# Mutating a nanobody against an NlpC/P60 domain-containing protein

The target is an NlpC/P60 domain-containing protein from Streptosporangiaceae.

Target sequence: MKVTKSALQQAKAKRAIEMATNHLGDPYVWGATGPRAFDCSGLVQFAWRKAGVTLPRTTWSMLSAVKKKVALAHLKPGDLIFTDGGGHVGMYIGHDKVIAAPHTGAVVRIDSLSGYWSSSFVSAVRPDA

Starting nanobody, numbered sequentially rather than by an antibody scheme: QVQLQESGGGLVQPGGSLRLSCSASGSSFIIAAMGWYRQALGKQRELVANISKNGYTNYIDSVKGRFTISRDNAKNMVYLQMNSLKPEDTAVYFCNAYLTRNGVPGDTDEYWGQGTQVTVSS

Co-folded model of the target and the binder:
């Protein structure tokens, strides 16, 4: 039986989500890319690398490099959501939830999509799509 | 439904020790992360310690070397051993957990306990 391209991409997204959730509670540290501390883009880069997908280091590079753009209404698990004019990123994990390393003084956490992430939405992209 | 219940708080003299426990009860979940937060009177709730699904621990600087977080996945328990307690540790301590249901990472929710008072008084 053939695995569709979409099914394979979602299997990788599931893996990335699993990797990110293993780090819930780890501290935000500016410039950090894991395995025990992260900034916003460092977390999503780390998670997708564990799923076999290499993302560029910065939010701006991710926006440029990931070609599949996604509307807010069409988010799927694994999609990257950008806010702050493109300077901040989190990962949609399904069920109206976003995992992110938010800022200094905070830890990797899960937020509701319907709050900050939807109201401050700039763009979303789908890695390896 | 899922409930978190803290225990082990109380009144203790400076330099004393307490062990906080938190039990997670309910059905059909996997614990992703657990932690302890505290809120002193007139202050915002702050992280104290966190333990990830993989067992990585994280502590705020003011408690490093004095507090130890641990978890028992078989019993759905998290513990906070608090040694060398100081008056500035006085707060309500809250258990926090991320629980994943049905094996679906996107079905991970945050839960909070009701809190347990810790008072360190000379």
């Amino acid at each position: 039986m053939k695995v569709t391209k979409s099914a394979l991409q979602q299997a990788k997204a599931k893996r990335a989500i699993e990797m990110a959730t293993n780090h819930l509670g780890d501290p935000y540290v500016w410039g950090a890319t894991g395995p025990r501390a992260f900034d916003c883009s460092g977390l999503v880069q780390f998670a997708w690398r564990k799923a076999g997908v290499t993302l560029p280091r910065t939010t701006w590079s991710m926006l440029s490099a990931v070609k599949k753009k996604v509307a807010l209404a069409h988010l799927k698990p694994g999609d990257l959501i950008f806010t702050d004019g493109g300077g901040h990123v989190g990962m949609y994990i399904g069920h109206d939830k976003v995992i992110a390393a938010p800022h200094t003084g905070a830890v990797v956490r899960i937020d509701s999509l319907s709050g900050y992430w939807s109201s401050s939405f700039v763009s979303a992209v789908r890695p390896d799509a | 439904q899922v409930q978190l219940q803290e225990s082990g708080g109380g009144l203790v003299q400076p330099g004393g020790s307490l062990r906080l426990s938190c039990s997670a009860s309910g059905s059909s979940f996997i614990i992703a992360a657990m932690g302890w937060y505290r809120q002193a009177l007139g202050k915002q709730r702050e992280l104290v310690a966190n333990i990830s699904k993989n067992g990585y621990t994280n502590y705020i600087d003011s408690v490093k070397g004095r507090f130890t977080i641990s978890r028992d996945n078989a019993k759905n328990m998290v513990y906070l051993q608090m040694n060398s307690l100081k008056p500035e540790d006085t707060a309500v301590y809250f258990c926090n957990a991320y629980l994943t249901r049905n094996g679906v990472p996107g079905d991970t929710d945050e839960y909070w306990g009701q809190g347990t008072q810790v008072t360190v008084s000379s």

All structures and binding effects here are computed predictions, not laboratory measurements.

## Design 1: G106L and D109G

If the binder is given G106L and D109G, it will likely bind the target less well. Both sit in CDR3, the third binding loop. Binder G106 grazes target I17, I93, G94, H95 and K97, while binder D109 forms a salt bridge with that same lysine. The mutations add bulk and remove a negative charge, but the variant has no reliable pose to show what matters. The starting design stays.

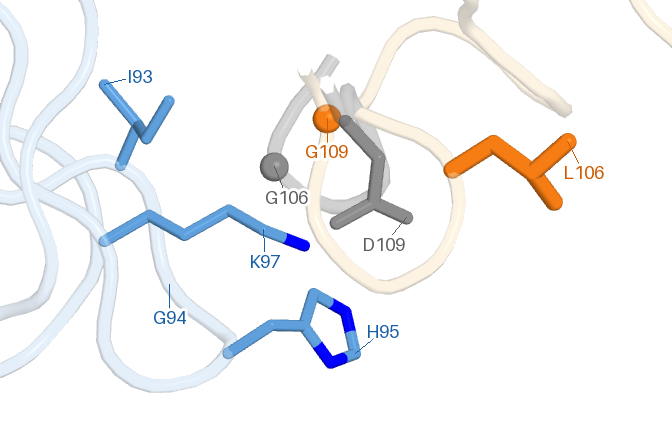
G106L and D109G laid onto the earlier pose near target I93, G94, H95 and K97, with old side chains gray, new ones orange and target residues blue. Each close-up shows one of several predicted models, with close polar atoms joined by dashes; the description keeps to bonds found in a majority of the models.

## Design 2: A32N and G106L

Against the best design so far, A32N with G106L is predicted to bind far more weakly. Binder A32, in CDR1, lightly touches target T21 and L24. The larger, polar asparagine may fit poorly there, though without a dependable pose its effect cannot be separated from the leucine's. The pair is dropped.

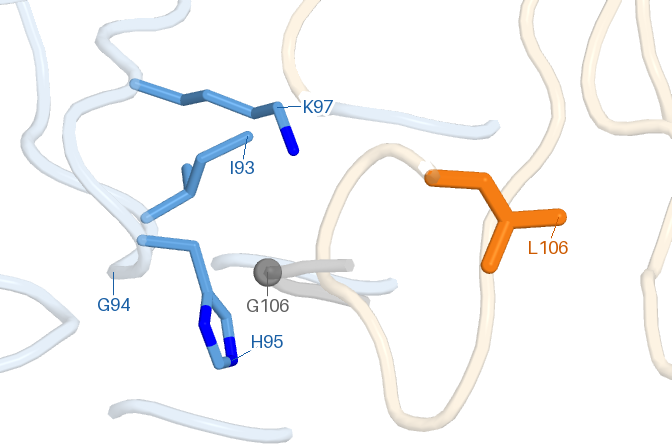
G106L laid onto the earlier pose, beside target I93, G94, H95 and K97.

## Design 3: N50S and P105L

The N50S and P105L variant is expected to bind about as well as the starting design. In CDR2, binder N50 hydrogen-bonds to the backbone of target L24 and rests against G25. Serine bonds to the G25 backbone instead, and binder S52 gains a hydrogen bond to target D26. In CDR3, leucine covers target I17 and E18 as proline does. These look like even trades, and neither is kept.

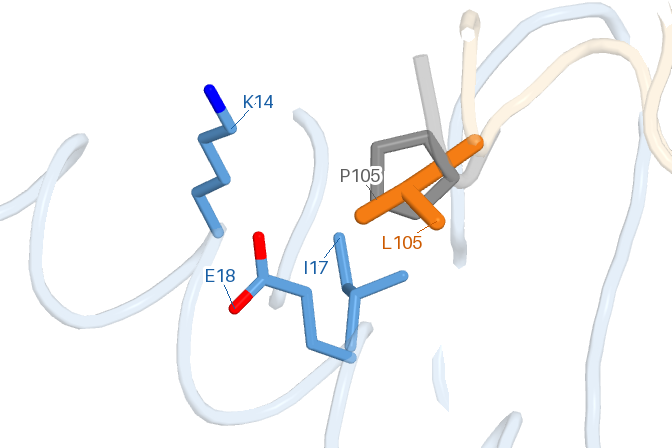
P105L with target K14, I17 and E18.

## Design 4: Y98N and G106L

Given Y98N and G106L, the binder is predicted to bind far worse. Binder Y98, in CDR3, lies against target L24 and I110, two hydrophobic side chains well suited to an aromatic ring. A short, polar asparagine probably cannot cover them, although the variant yields no trustworthy pose to confirm this. The starting design remains in place.

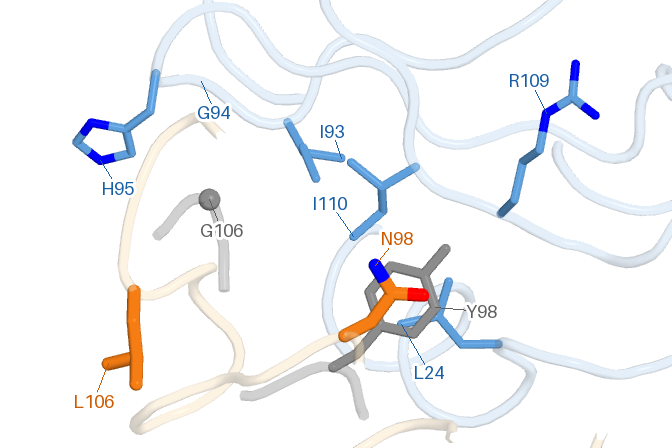
Y98N and G106L with target L24, I93, G94, H95, R109 and I110.

## Design 5: N54H, V104N and G106L

Compared with the starting design, N54H, V104N and G106L give stronger predicted binding. Where glycine only skims the surface, binder L106 settles against target I17, P77 and I93, and its backbone hydrogen-bonds to target K97. In CDR2, H54 makes fuller contact with target N22 than asparagine does. Binder position 104 has no lasting contact before or after.

Covering a hydrophobic patch with leucine is a plausible benefit, but G106L also appears in three weaker designs, so its partners seem to matter. All three mutations carry forward in the best design so far.

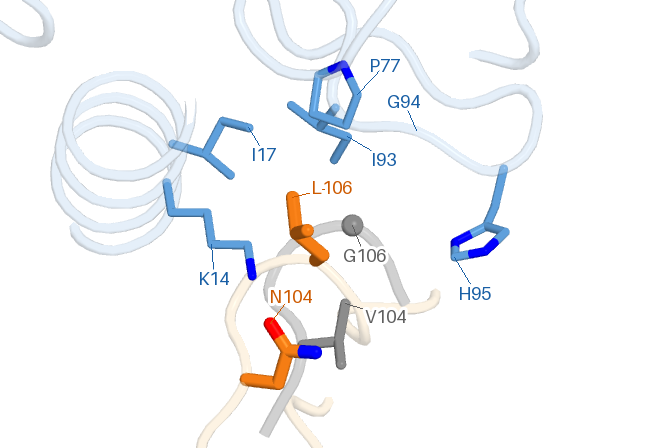
G106L and V104N with target K14, I17, P77, I93, G94 and H95.

## Design 6: S52T and Y98G

S52T and Y98G are predicted to leave the binder far less able to bind. In the best design so far, binder Y98 both covers target L24 and I110 and hydrogen-bonds to the I110 backbone. Glycine has no side chain for either job. That seems a bigger loss than adding a methyl group to binder S52, which only brushes target L24 and D26, but no reliable pose emerges. Both are discarded.

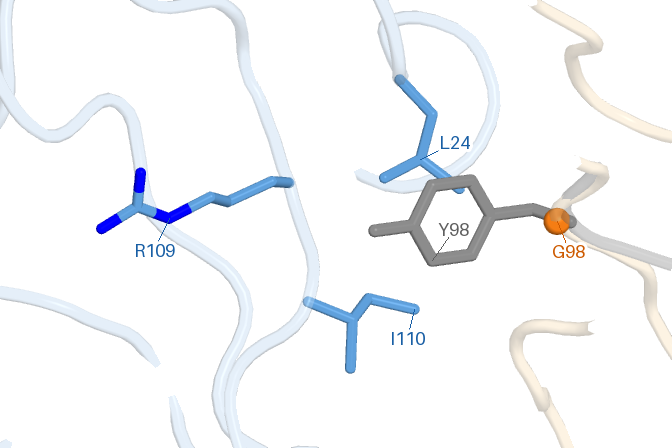
Y98G laid onto the earlier pose, beside target L24, R109 and I110.

## Design 7: N102G and D109G

With N102G and D109G, the binder is expected to bind much as before. Binder position 102, in CDR3, has no steady contact either way, and G109 gives up the salt bridge to target K97. The pose also shifts: binder A33 moves from target L24 to G25, binder N50 loses its hold on G25, and binder Y37 and L47 reach target G105. The new contacts may offset the lost ones. Neither mutation is adopted here.

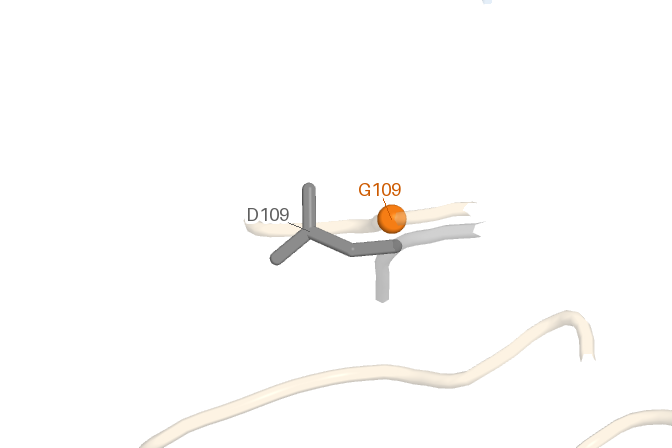
D109G, with the old binder laid onto the new pose and no target residue close enough to draw.

## Design 8: A32S and D109G

Set against the best design so far, A32S with D109G is predicted to bind more strongly. Binder S32 turns alanine's faint contacts into a hydrogen bond with the backbone of target T21 and packing against L24. G109 loses the salt bridge and only grazes target K97.

Elsewhere, binder S52 closes onto target G25 and D26, hydrogen-bonding to the latter. In exchange, binder N50 and H54 stop packing against target G25 and N22 respectively, and binder L106 loses its bond to K97. A small hydroxyl group at position 32 plausibly helps, since D109G brings no gain with its earlier partners, but serine is not tested alone. Both mutations carry forward.

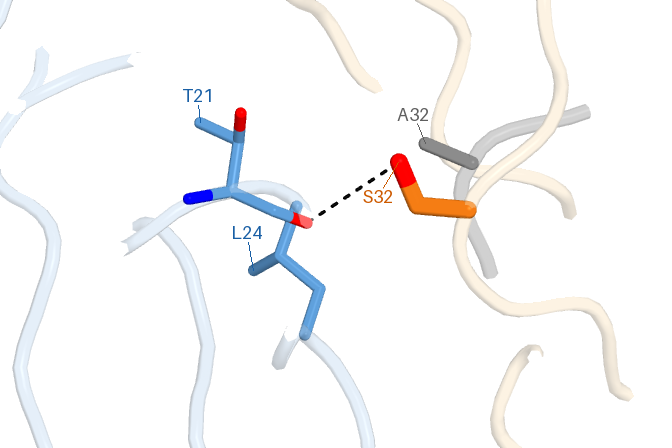
A32S with target T21 and L24.

## Design 9: N50R and G109F

The N50R and G109F variant is predicted to be far less able to bind. Binder N50 lightly touches target G25 and V107, and arginine keeps only the faint V107 contact. Binder F109 trades glycine's brush with target K97 for packing against H95. Meanwhile, binder S52 stops packing against target D26, and binder T108 loses its backbone hydrogen bond to K97. The two bulky side chains may be unsettling their neighbors, and neither is kept.

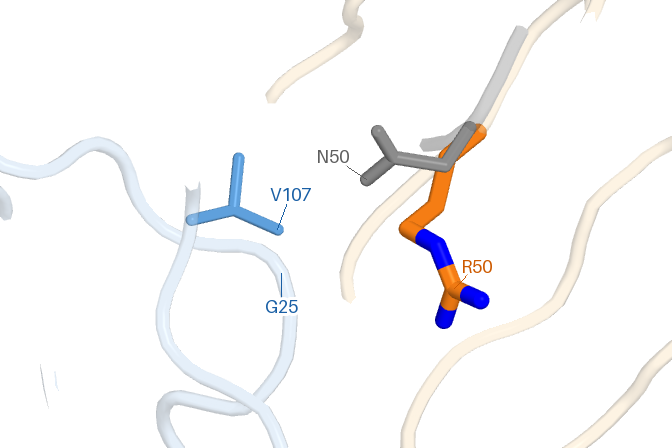
N50R with target G25 and V107.

## Design 10: N58L and R101P

If the binder receives N58L and R101P, it is expected to bind better. In CDR2, both N58 and L58 lie against target V107, but leucine is the more natural partner for a hydrophobic valine. Binder position 101 makes no steady contact as either residue. Proline might stiffen CDR3, where the L106 backbone regains its hydrogen bond to target K97. Either mutation could be responsible, and both join the best design so far.

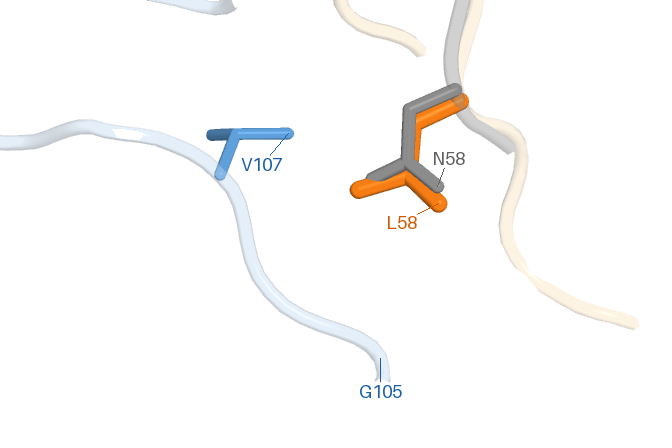
N58L with target G105 and V107.

## Design 11: Y98V and T108V

Next to the best design so far, Y98V with T108V gives far weaker predicted binding, with no dependable pose. Binder Y98 and T108 both lean on target I110, and T108 also contacts target T21 and bonds through its backbone to K97. Valine resembles threonine in shape but is much smaller than tyrosine, making position 98 the likelier cause. Both are dropped.

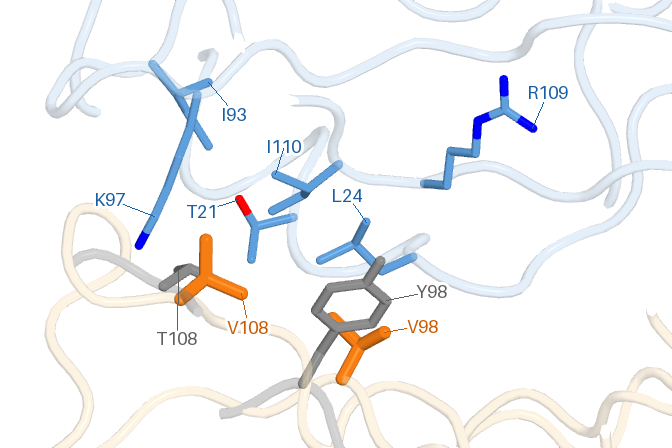
T108V and Y98V with target T21, L24, I93, K97, R109 and I110.

## Design 12: Y98I, P105L and D107E

Y98I, P105L and D107E are expected to leave the binder much less able to bind. Binder I98 loses tyrosine's contacts with target L24 and I110 and merely skims G25, V107 and V108. Binder P105 sits on target K14, I17 and E18, whereas L105 lands on T21 and I93. Binder E107 loses aspartate's light touch on target H95 and K97.

Binder S52 and H54 also lose packing, and L106 swaps target P77 for H95. The widespread rearrangement suggests that being hydrophobic is not enough at position 98, though the other mutations may contribute. None is kept.

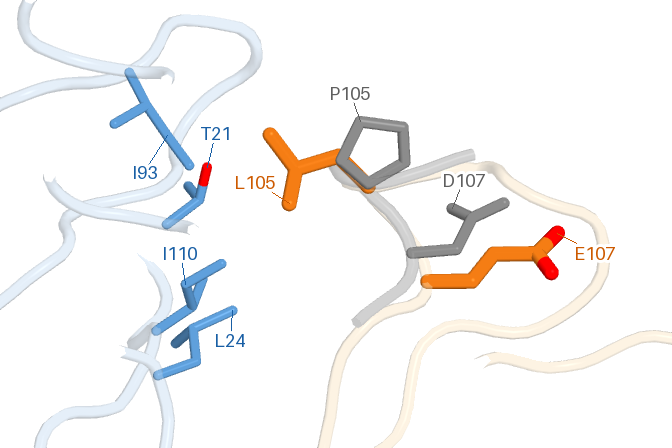
P105L and D107E, with the old binder laid onto the new pose, near target T21, L24, I93 and I110.

## Design 13: S52A and Y98F

Given S52A and Y98F, the binder is predicted to bind worse. Each mutation removes a hydroxyl group. Binder F98 still covers target L24 and I110 but loses the hydrogen bond to the I110 backbone. Binder A52 keeps target G25 and lets go of D26, while binder H54 loses its packing against target H23 and its own bond to D26. The retained ring may explain why this drop is smaller than with other Y98 replacements. Neither mutation carries forward.

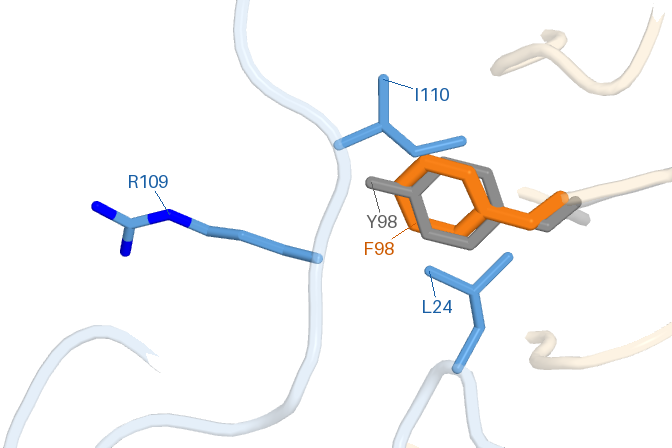
Y98F with target L24, R109 and I110.

## Design 14: N50H and Y98R

Relative to the best design so far, N50H with Y98R is predicted to bind far more weakly. Arginine brings a flexible, charged side chain to the position facing hydrophobic target L24 and I110. Histidine adds bulk where binder N50 just reaches target G25 and V107. Either could be a poor fit, and the pose is too uncertain to say which. Both are set aside.

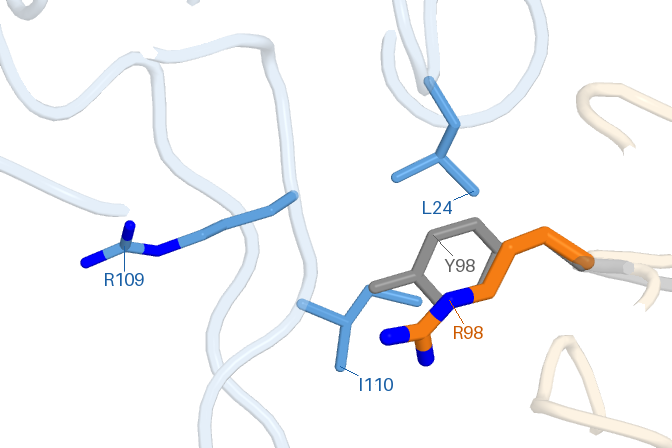
Y98R with target L24, R109 and I110.

## Design 15: L58G, Y98E and L106F

The L58G, Y98E and L106F variant is expected to be far less able to bind. Glycine removes the side chain resting on target V107, and glutamate offers a negative charge to target L24 and I110. Phenylalanine enlarges binder L106, which fits against target K14 and P77 and bonds through its backbone to H95 and K97. With no reliable pose, the loss cannot be pinned on one mutation, and all are dropped.

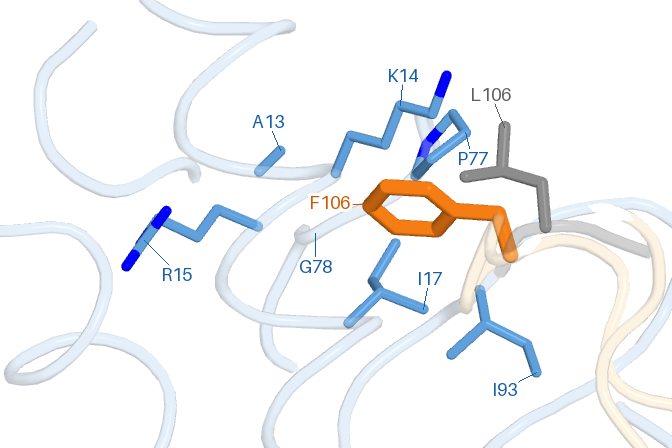
L106F laid onto the earlier pose, among target residues including K14, I17, P77 and I93.

## Design 16: H54A and L106N

If the binder takes H54A and L106N, it is predicted to bind far worse. Binder H54 lies against target H23 and R36 and hydrogen-bonds to D26, whereas alanine only grazes D26 and R36. Binder N106 keeps target P77 but loses K14 and the backbone bonds to H95 and K97. Y98 is unchanged, so the tyrosine apparently cannot make up for these losses. Neither mutation is kept.

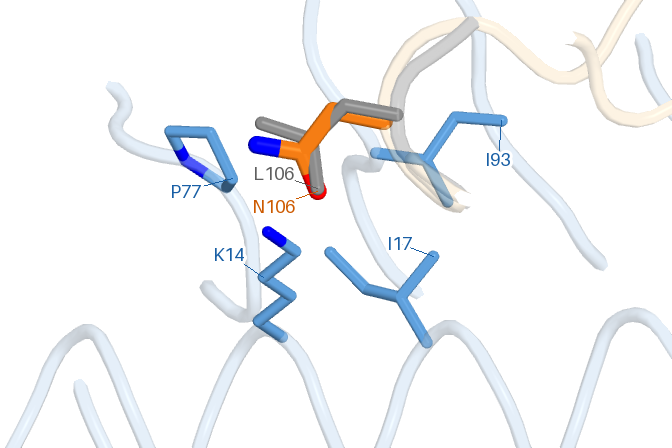
L106N with target K14, I17, P77 and I93.

## The best design: A32S, N54H, N58L, R101P, V104N, G106L and D109G

Design 10 is the best overall. It has a confidently modelled interface and is predicted to bind far better than the starting nanobody.

Its sequence: QVQLQESGGGLVQPGGSLRLSCSASGSSFIISAMGWYRQALGKQRELVANISKHGYTLYIDSVKGRFTISRDNAKNMVYLQMNSLKPEDTAVYFCNAYLTPNGNPLDTGEYWGQGTQVTVSS

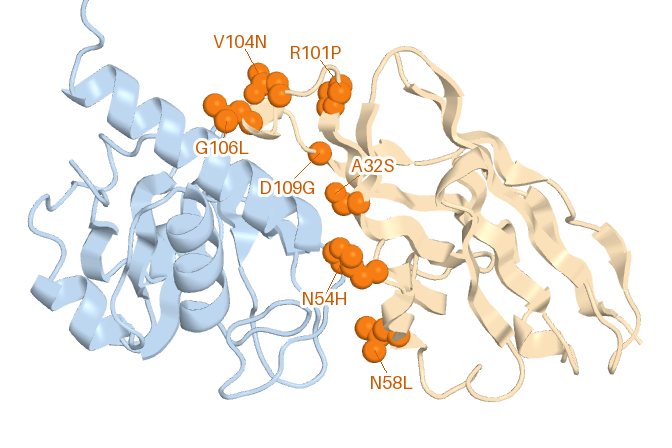
The whole final complex, with the target pale blue, the binder pale orange and side chains that differ from the start as orange spheres.

## What this target wants from a binder

The predictions favor tyrosine at binder position 98, covering target L24 and I110 and hydrogen-bonding to the I110 backbone. Further along CDR3, they favor leucine at 106, against target K14 and P77, with the backbones of binder L106 and T108 bonding to target K97. Binder P105 covers target K14, I17 and E18, though leucine appears tolerable there in one pairing.

In the other loops, the predictions favor small hydrogen-bonding side chains at 32 and 52, where serines reach the target's T21 backbone and D26 respectively. Histidine at 54 suits target H23, D26 and R36, and leucine at 58 suits target V107. The salt bridge from binder D109 appears dispensable.

The predictions disfavor replacing binder Y98, especially with a nonaromatic residue. They also disfavor adding bulk at 50 and 109 together, stripping the hydroxyls from 52 and 98, and shrinking 54 while making 106 polar. Every mutation here comes with others, so these preferences are inferences that depend on context: G106L and D109G weaken predicted binding in the starting nanobody, yet both belong to the best design.